A phenylalanine on one of the target's helices marks this site, with an alanine beside it and a proline-rich loop nearby. The target is a DsrE/DsrF-like family protein from Litorivicinus lipolyticus, and the binder is a 64-residue minibinder with two helices joined by a loop.

Target sequence: MVPLQAPSFTQLSNHNFDELSALLMRADDLARASNFSPVEPVTFVLHGDEINLFKRANYGVNQSLVDLAARLDAFKVIDVRVCETWLRDNQVAVTDLPPFVELVPFGPSFQAGLARSGAIPF

Starting binder: MSARELIEEAERVEREMREAKQRMIEEWREGDLSREEYREYKREVRELLREALELQEELEERLQ

In silico complex, binder last:
């Protein structure tokens, strides 16, 4: 059984700016509609090329995406988890990413664990 | 407070949140943002959010 206010998580298909922007805007819209009531954040699981969108070097092109994520993290609307295995495989340092990301060892396993614990797709 | 004063306070709170985010992002881009500084930023904007929601609720009560 999925609780009425069950936690949720992202299942990325396209791993691009447009998909992430849409998901962030949807999370923002829902949070505003609830007056930022204390609910579980939406967990954004990043485990592919979409991680590049958040690199410091790319901020000039991706600032609207990064700024929205920073605001939503500060308001506890989202929780951004980045696949450490992807970073290692792509030689990306966590210090190249914004301070709001937290690492998980392997994004796909972390995502599967959320689903098994009862979290629903966002 | 009058409704006008409540609106003006809400606008100040939103401006302060925007400015705090801009400062945090700028420091991160320059490599100058520590984890402790980021936690302080979050505490600041969360308090501003709480204040904004209280102002919004008071204004809505006056519109009843």

All structures here are computed, and each mutation's effect is inferred from the predicted interface rather than measured. The starting design is the first running best, and residues are the binder's unless assigned to the target.

## Mutant 1: positions 29 and 49

Assuming the binder acquires phenylalanine in place of Arg29 and isoleucine in place of Leu49, the complex is predicted to be far less stable. Originally, Arg29 lies against target Tyr59, and Leu49 against target Phe36 and Phe75. The mutant cannot be placed reliably, so we cannot tell which change is responsible.

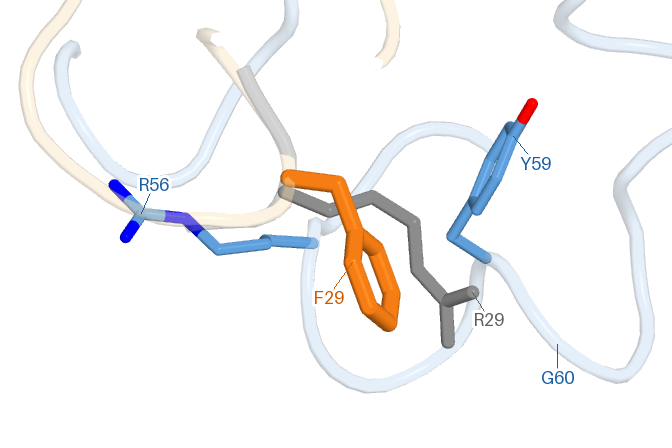
Phenylalanine (orange) in place of Arg29 (gray), with target Arg56, Tyr59 and Gly60 (blue). The close-ups each come from a single predicted structure, whose polar contacts are dashed; the text follows the consensus of the predictions, so the two can differ.

## Mutant 2: positions 29, 49 and 56

With alanine in place of Arg29, tyrosine in place of Leu49 and phenylalanine in place of Gln56, predicted binding is severely compromised. Phenylalanine cannot reproduce Gln56's hydrogen bond to target Asn35, and tyrosine adds bulk at 49. Without a trustworthy model of the complex, neither is more than a suspect.

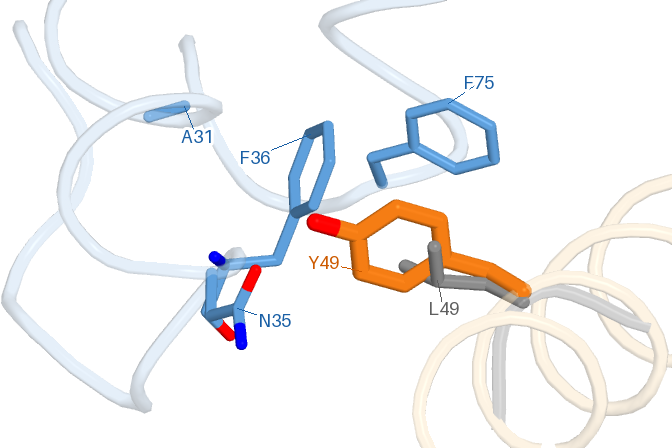
Tyrosine in place of Leu49, overlaid on the earlier pose near target Asn35, Phe36 and Phe75.

## Mutant 3: positions 17 and 25

The bottom line on glutamine in place of Met17 and leucine in place of Ile25 is that predicted binding is essentially unaffected. Gln17 only grazes target Phe75, where methionine rested, while Leu25 trades target Tyr59 for Asp67 and Ala70. Lys21 loses its salt bridge to target Asp67, so that bridge may be dispensable. The starting design stays.

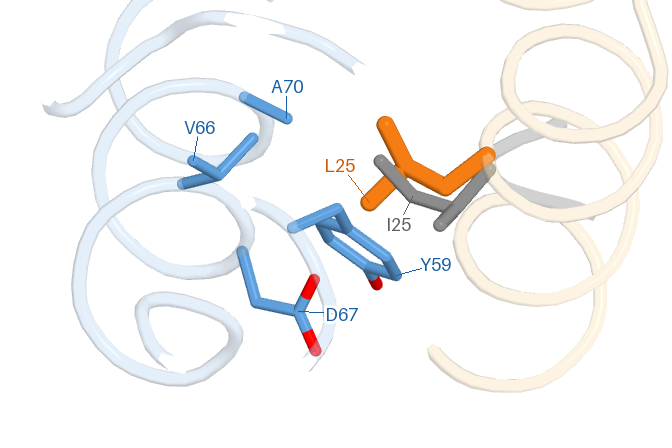
Leucine in place of Ile25, with target Tyr59, Val66, Asp67 and Ala70.

## Mutant 4: positions 33 and 41

Here we model arginine in place of both Leu33 and Tyr41, and it appears to impair binding badly. The original residues cover target Pro99 and Ala74, respectively. No convincing arrangement emerges, plausibly because these nonpolar surfaces offer little to a charged group.

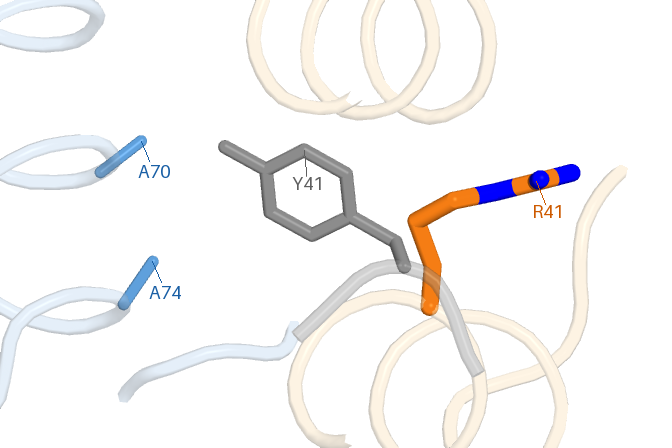
Arginine in place of Tyr41, near target Ala70 and Ala74.

## Mutant 5: positions 35 and 46

Leucine in place of Arg35, with glutamine in place of Arg46, gives weaker computed binding. Position 35 stays off the interface. Gln46 keeps the hydrogen bond to the target's Ala74 backbone but gives up arginine's packing against Ala74 and Lys76. That loss may outweigh the relief of removing a positive charge near target Lys76.

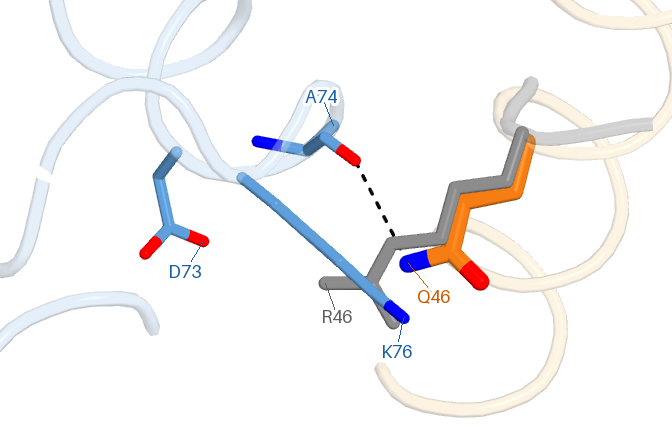
Glutamine in place of Arg46, with target Asp73, Ala74 and Lys76.

## Mutant 6: positions 25, 49 and 56

Methionine in place of Ile25, tyrosine in place of Leu49 and phenylalanine in place of Gln56 make what is probably a much worse binder. The old contacts with target Tyr59, Phe36, Phe75 and Asn35 have no reliable counterparts to inspect. The mutations at 49 and 56 recur from mutant 2, casting suspicion on that pair.

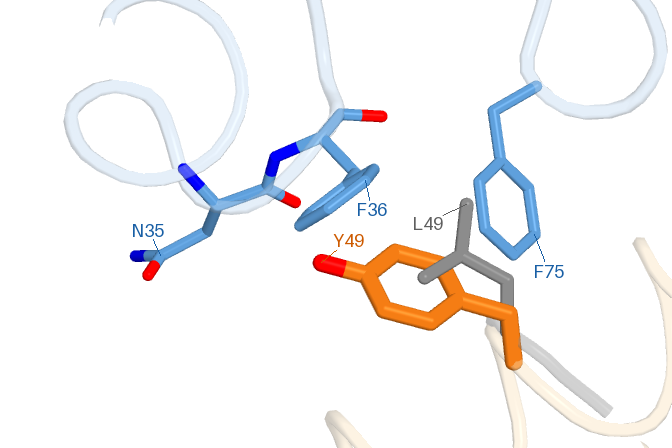
Tyrosine in place of Leu49, beside target Asn35, Phe36 and Phe75.

## Mutant 7: positions 28 and 46

Given phenylalanine in place of Trp28 and isoleucine in place of Arg46, the complex is expected to be much less stable. Trp28 nestles among target Lys55, Arg56, Tyr59, Leu97, Pro98 and Pro99, and hydrogen-bonds to the Leu97 backbone. Phenylalanine is smaller and lacks the indole NH, while isoleucine cannot make Arg46's hydrogen bond. Either could explain why the binder's placement becomes uncertain.

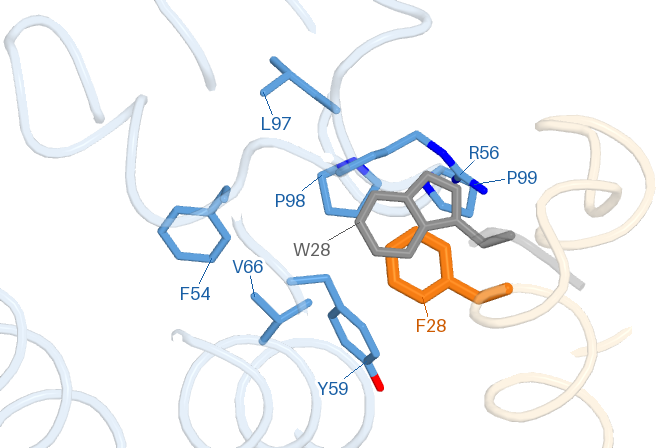
Phenylalanine in place of Trp28, among target Arg56, Tyr59, Leu97, Pro98 and Pro99.

## Mutant 8: positions 46 and 49

If we put tryptophan in place of Arg46 and phenylalanine in place of Leu49, predicted binding suffers greatly. The original side chains lie along the target from Ala74 to Lys76. Large, rigid rings a helical turn apart may crowd that stretch, though the model is too uncertain to show it.

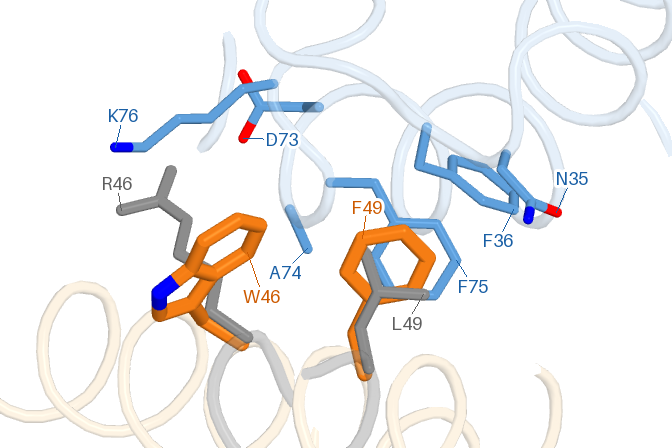
Tryptophan in place of Arg46 and phenylalanine in place of Leu49, overlaid on the earlier pose near target Ala74, Phe75 and Lys76.

## Mutant 9: positions 25, 38 and 46

For alanine in place of Ile25, valine in place of Tyr38 and asparagine in place of Arg46, the verdict is far poorer predicted binding. All three side chains shrink, and the binder shifts. Ala25 leaves target Tyr59, Val38 lacks tyrosine's hydrogen bond to target Asp73, and Asn46 disengages. Faint touches on target Pro99 and Thr95 seem poor compensation.

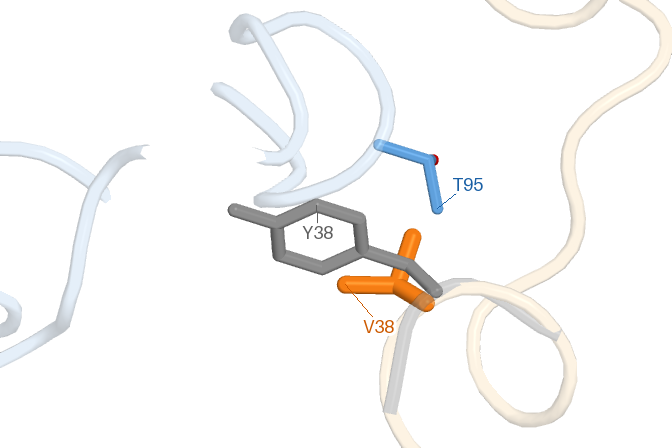
Valine in place of Tyr38 near target Thr95, with the old binder overlaid on the new pose.

## Mutant 10: positions 29, 38 and 41

This model has lysine in place of Arg29, phenylalanine in place of Tyr38 and methionine in place of Tyr41, and binding appears impaired. In a shifted pose, Lys29 gains a hydrogen bond to target Tyr59 and a salt bridge to Asp67. However, Phe38 has no hydroxyl for target Asp73, Met41 leaves target Ala74, and Met17 comes off target Phe75. The new polar contacts apparently do not repay these losses.

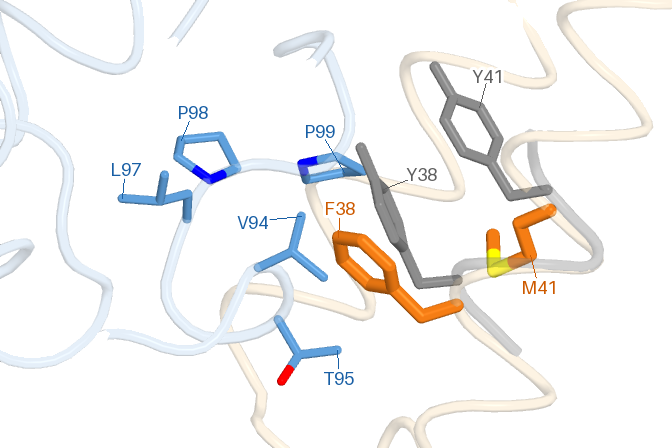
Phenylalanine in place of Tyr38 and methionine in place of Tyr41, near target Thr95 and Pro99, with the old binder overlaid on the new pose.

## Mutant 11: positions 17, 21 and 42

With isoleucine in place of Met17, valine in place of Lys21 and arginine in place of Lys42, computed binding is tighter. Ile17 keeps target Phe75 and adds Arg71, while Val21 gives up a salt bridge but rests against target Asp67 and Arg71. Position 42 exchanges contact with target Ala74 for a salt bridge to Asp73. Compact hydrophobic packing and the new charge pair may both help, and all three mutations enter the running best.

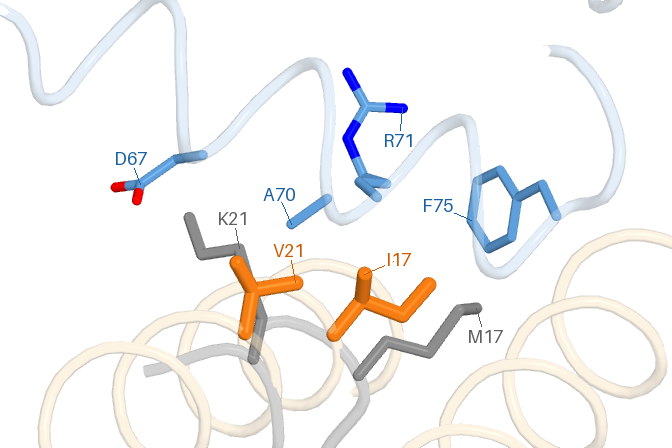
Valine in place of Lys21 and isoleucine in place of Met17, with target Asp67, Ala70, Arg71 and Phe75.

## Mutant 12: positions 38 and 56

Lysine in place of Tyr38 and histidine in place of Gln56 yield what is probably a better binder still. Lys38 gives up target Asp73 and Phe100 but stays against Pro99 and hydrogen-bonds to its backbone. His56 drops the bond to target Asn35. Arg42 now reaches target Glu102 and the Phe100 backbone as well as Asp73, perhaps using room the tyrosine vacates. Both mutations join the running best, with the credit unresolved.

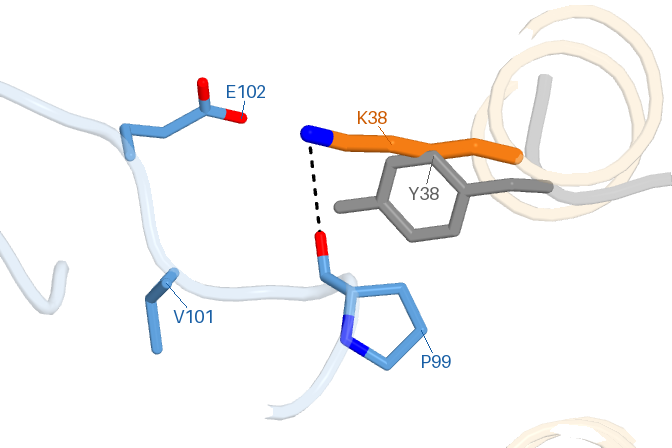
Lysine in place of Tyr38, near target Pro99, Val101 and Glu102, with the old binder overlaid on the new pose.

## Mutant 13: positions 14, 25 and 49

Should the binder take glutamine in place of Glu14, methionine in place of Ile25 and tyrosine in place of Leu49, the predicted complex is less stable. Positions 14 and 49 keep their partners, including target Phe75. Met25 retains target Ala70 but leaves Tyr59 for Pro98 and Phe100. Arg42 loses its salt bridge to target Asp73, a possible source of the decline.

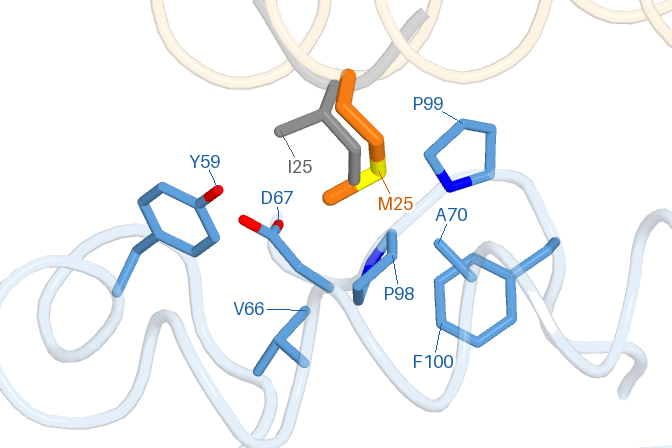
Methionine in place of Ile25, with target Tyr59, Ala70, Pro98 and Phe100.

## Mutant 14: positions 13 and 49

With threonine in place of Val13 and tyrosine in place of Leu49, binding would probably be compromised. Position 13 has no lasting partner on the target either way. Tyr49 adds target Phe36 to Phe75 and Lys76, yet Lys38 loses its hydrogen bond to target Pro99. The larger ring may subtly alter how the binder sits.

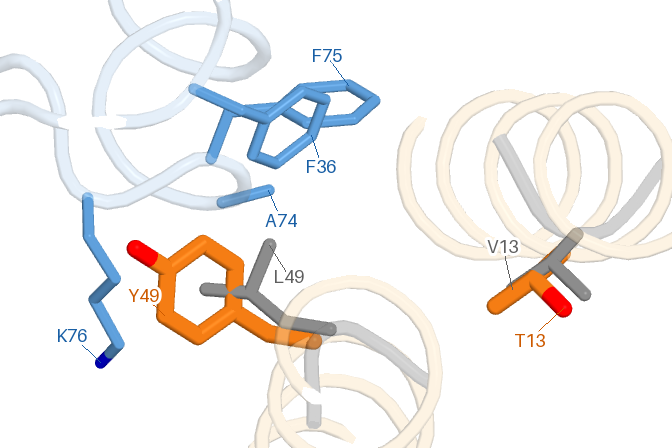
Tyrosine in place of Leu49 and threonine in place of Val13, with target Phe36, Phe75 and Lys76.

## Mutant 15: positions 28, 38 and 42

Aspartate in place of Trp28, plus phenylalanine in place of both Lys38 and Arg42, comes down to much poorer predicted binding. No dependable complex results. Aspartate presumably cannot fill the tryptophan's niche, and the phenylalanines can neither hydrogen-bond to the target's loop backbone nor pair with its Asp73 and Glu102.

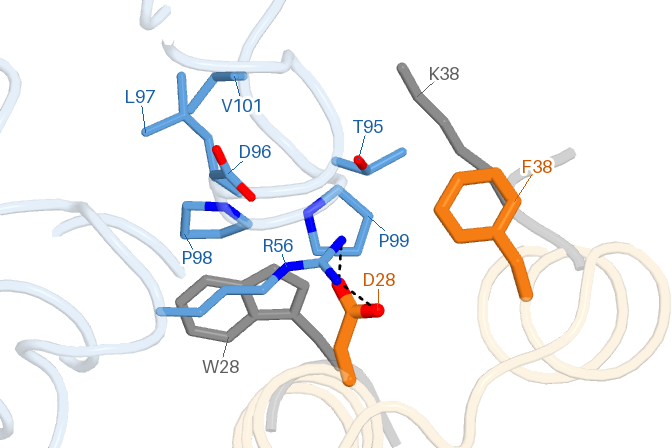
Aspartate in place of Trp28 and phenylalanine in place of Lys38, near target Arg56, Leu97 and Pro99.

## Mutant 16: positions 13, 27 and 57

Modelling threonine in place of Val13 and arginine in place of both Glu27 and Glu57 leaves binding about the same. None of these positions engages the target consistently, before or after, and the running best stands. Thr13 seems harmless here, which points to Tyr49 as the trouble in mutant 14.

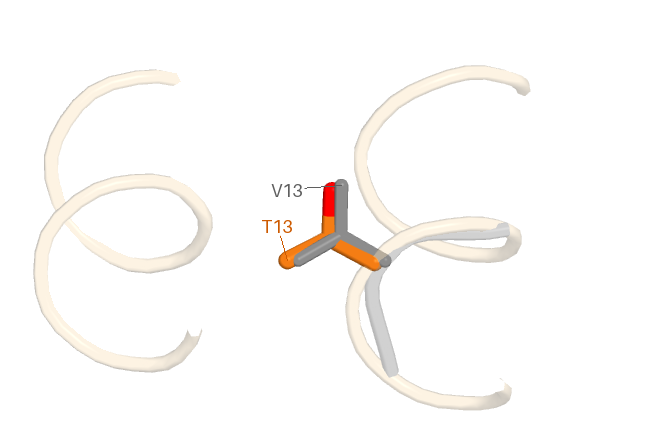
Threonine in place of Val13, with no target residue near enough to draw.

## Mutant 17: positions 18, 29 and 58

For leucine in place of Arg18, glycine in place of Arg29 and methionine in place of Glu58, computed binding is essentially unaltered. Leu18 keeps target Arg71 and adds Phe75, Gly29 abandons target Tyr59 and just brushes Arg56, and position 58 stays clear. Arg29 thus looks dispensable here, unless Leu18 offsets its loss. Nothing is carried forward.

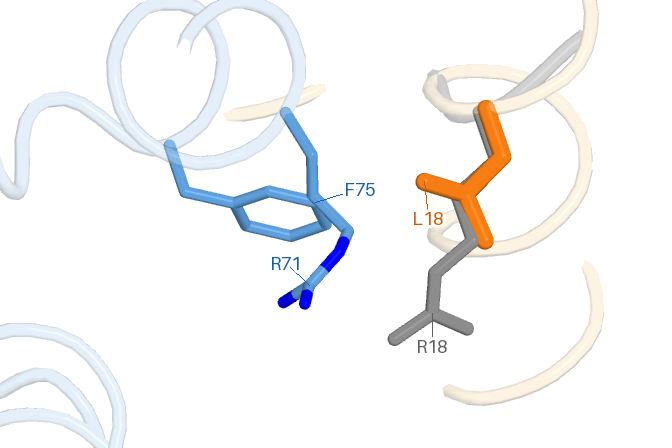
Leucine in place of Arg18, with target Arg71 and Phe75.

## Mutant 18: positions 21, 24 and 25

Alanine in place of Val21, with phenylalanine in place of both Met24 and Ile25, likely makes a far worse binder. The originals sit against target Ala70, Pro99 and Tyr59. Adjacent rings may overfill this space while alanine underfills its own, but the placement is too doubtful to check.

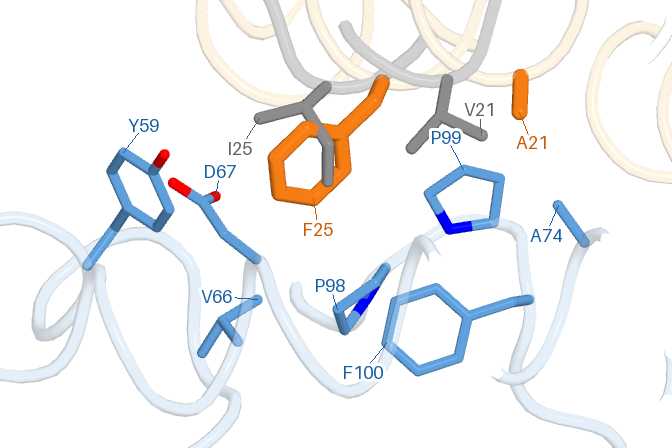
Phenylalanine in place of Ile25 and alanine in place of Val21, near target Tyr59, Asp67 and Pro99.

## Mutant 19: positions 14, 22 and 42

Assuming aspartate in place of Glu14, arginine in place of Gln22 and glutamate in place of Arg42, we expect a less stable complex. Asp14 scarcely reaches target Phe75, and position 22 loses a marginal contact with target Asp67. Glu42 forfeits all of arginine's interactions. Its negative charge near target Asp73 and Glu102 is the likeliest cause, though it is not tested alone.

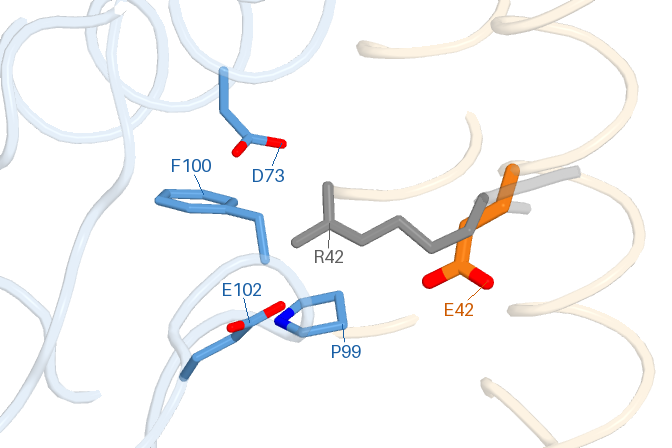
Glutamate in place of Arg42, with target Asp73, Pro99, Phe100 and Glu102.

## What the target wants

The best design overall is mutant 12, carrying Ile17, Val21, Lys38, Arg42 and His56. Its interface is confidently modelled, and its predicted binding is far better than the start's.

Final binder: MSARELIEEAERVEREIREAVQRMIEEWREGDLSREEKREYRREVRELLREALELHEELEERLQ

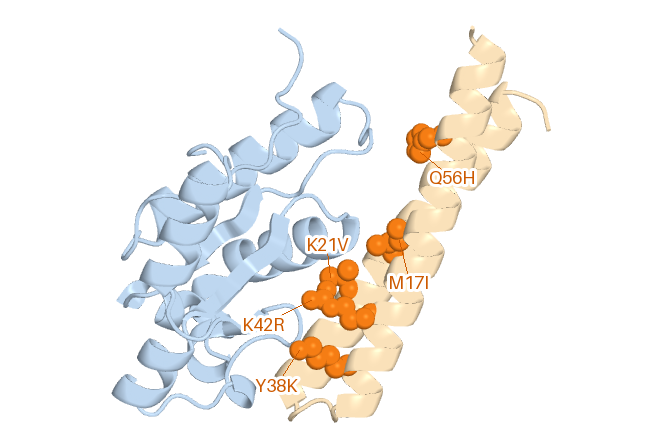
The final complex, with the target pale blue, the binder pale orange and side chains that differ from the start as orange spheres.

The predictions favor tryptophan at 28, lodged between the target's Arg56 and its proline-rich loop and hydrogen-bonded to the Leu97 backbone. They favor arginine at 42 for target Asp73 and Glu102, and lysine at 38 for the target's Pro99 backbone. Around these, aliphatic side chains appear to suit best: Ile17 and Leu49 on target Phe75, Val21 and Ile25 on Ala70, Val45 on Ala74, and Met24 and Leu33 on Pro99.

The predictions disfavor an acid at 42, replacing Trp28, and aromatic rings at 49, even when these add contacts. Every mutant lacking Arg46 also fares worse. Each of these changes comes with others, so the attributions remain inferences, and none of the designs has been shown to bind.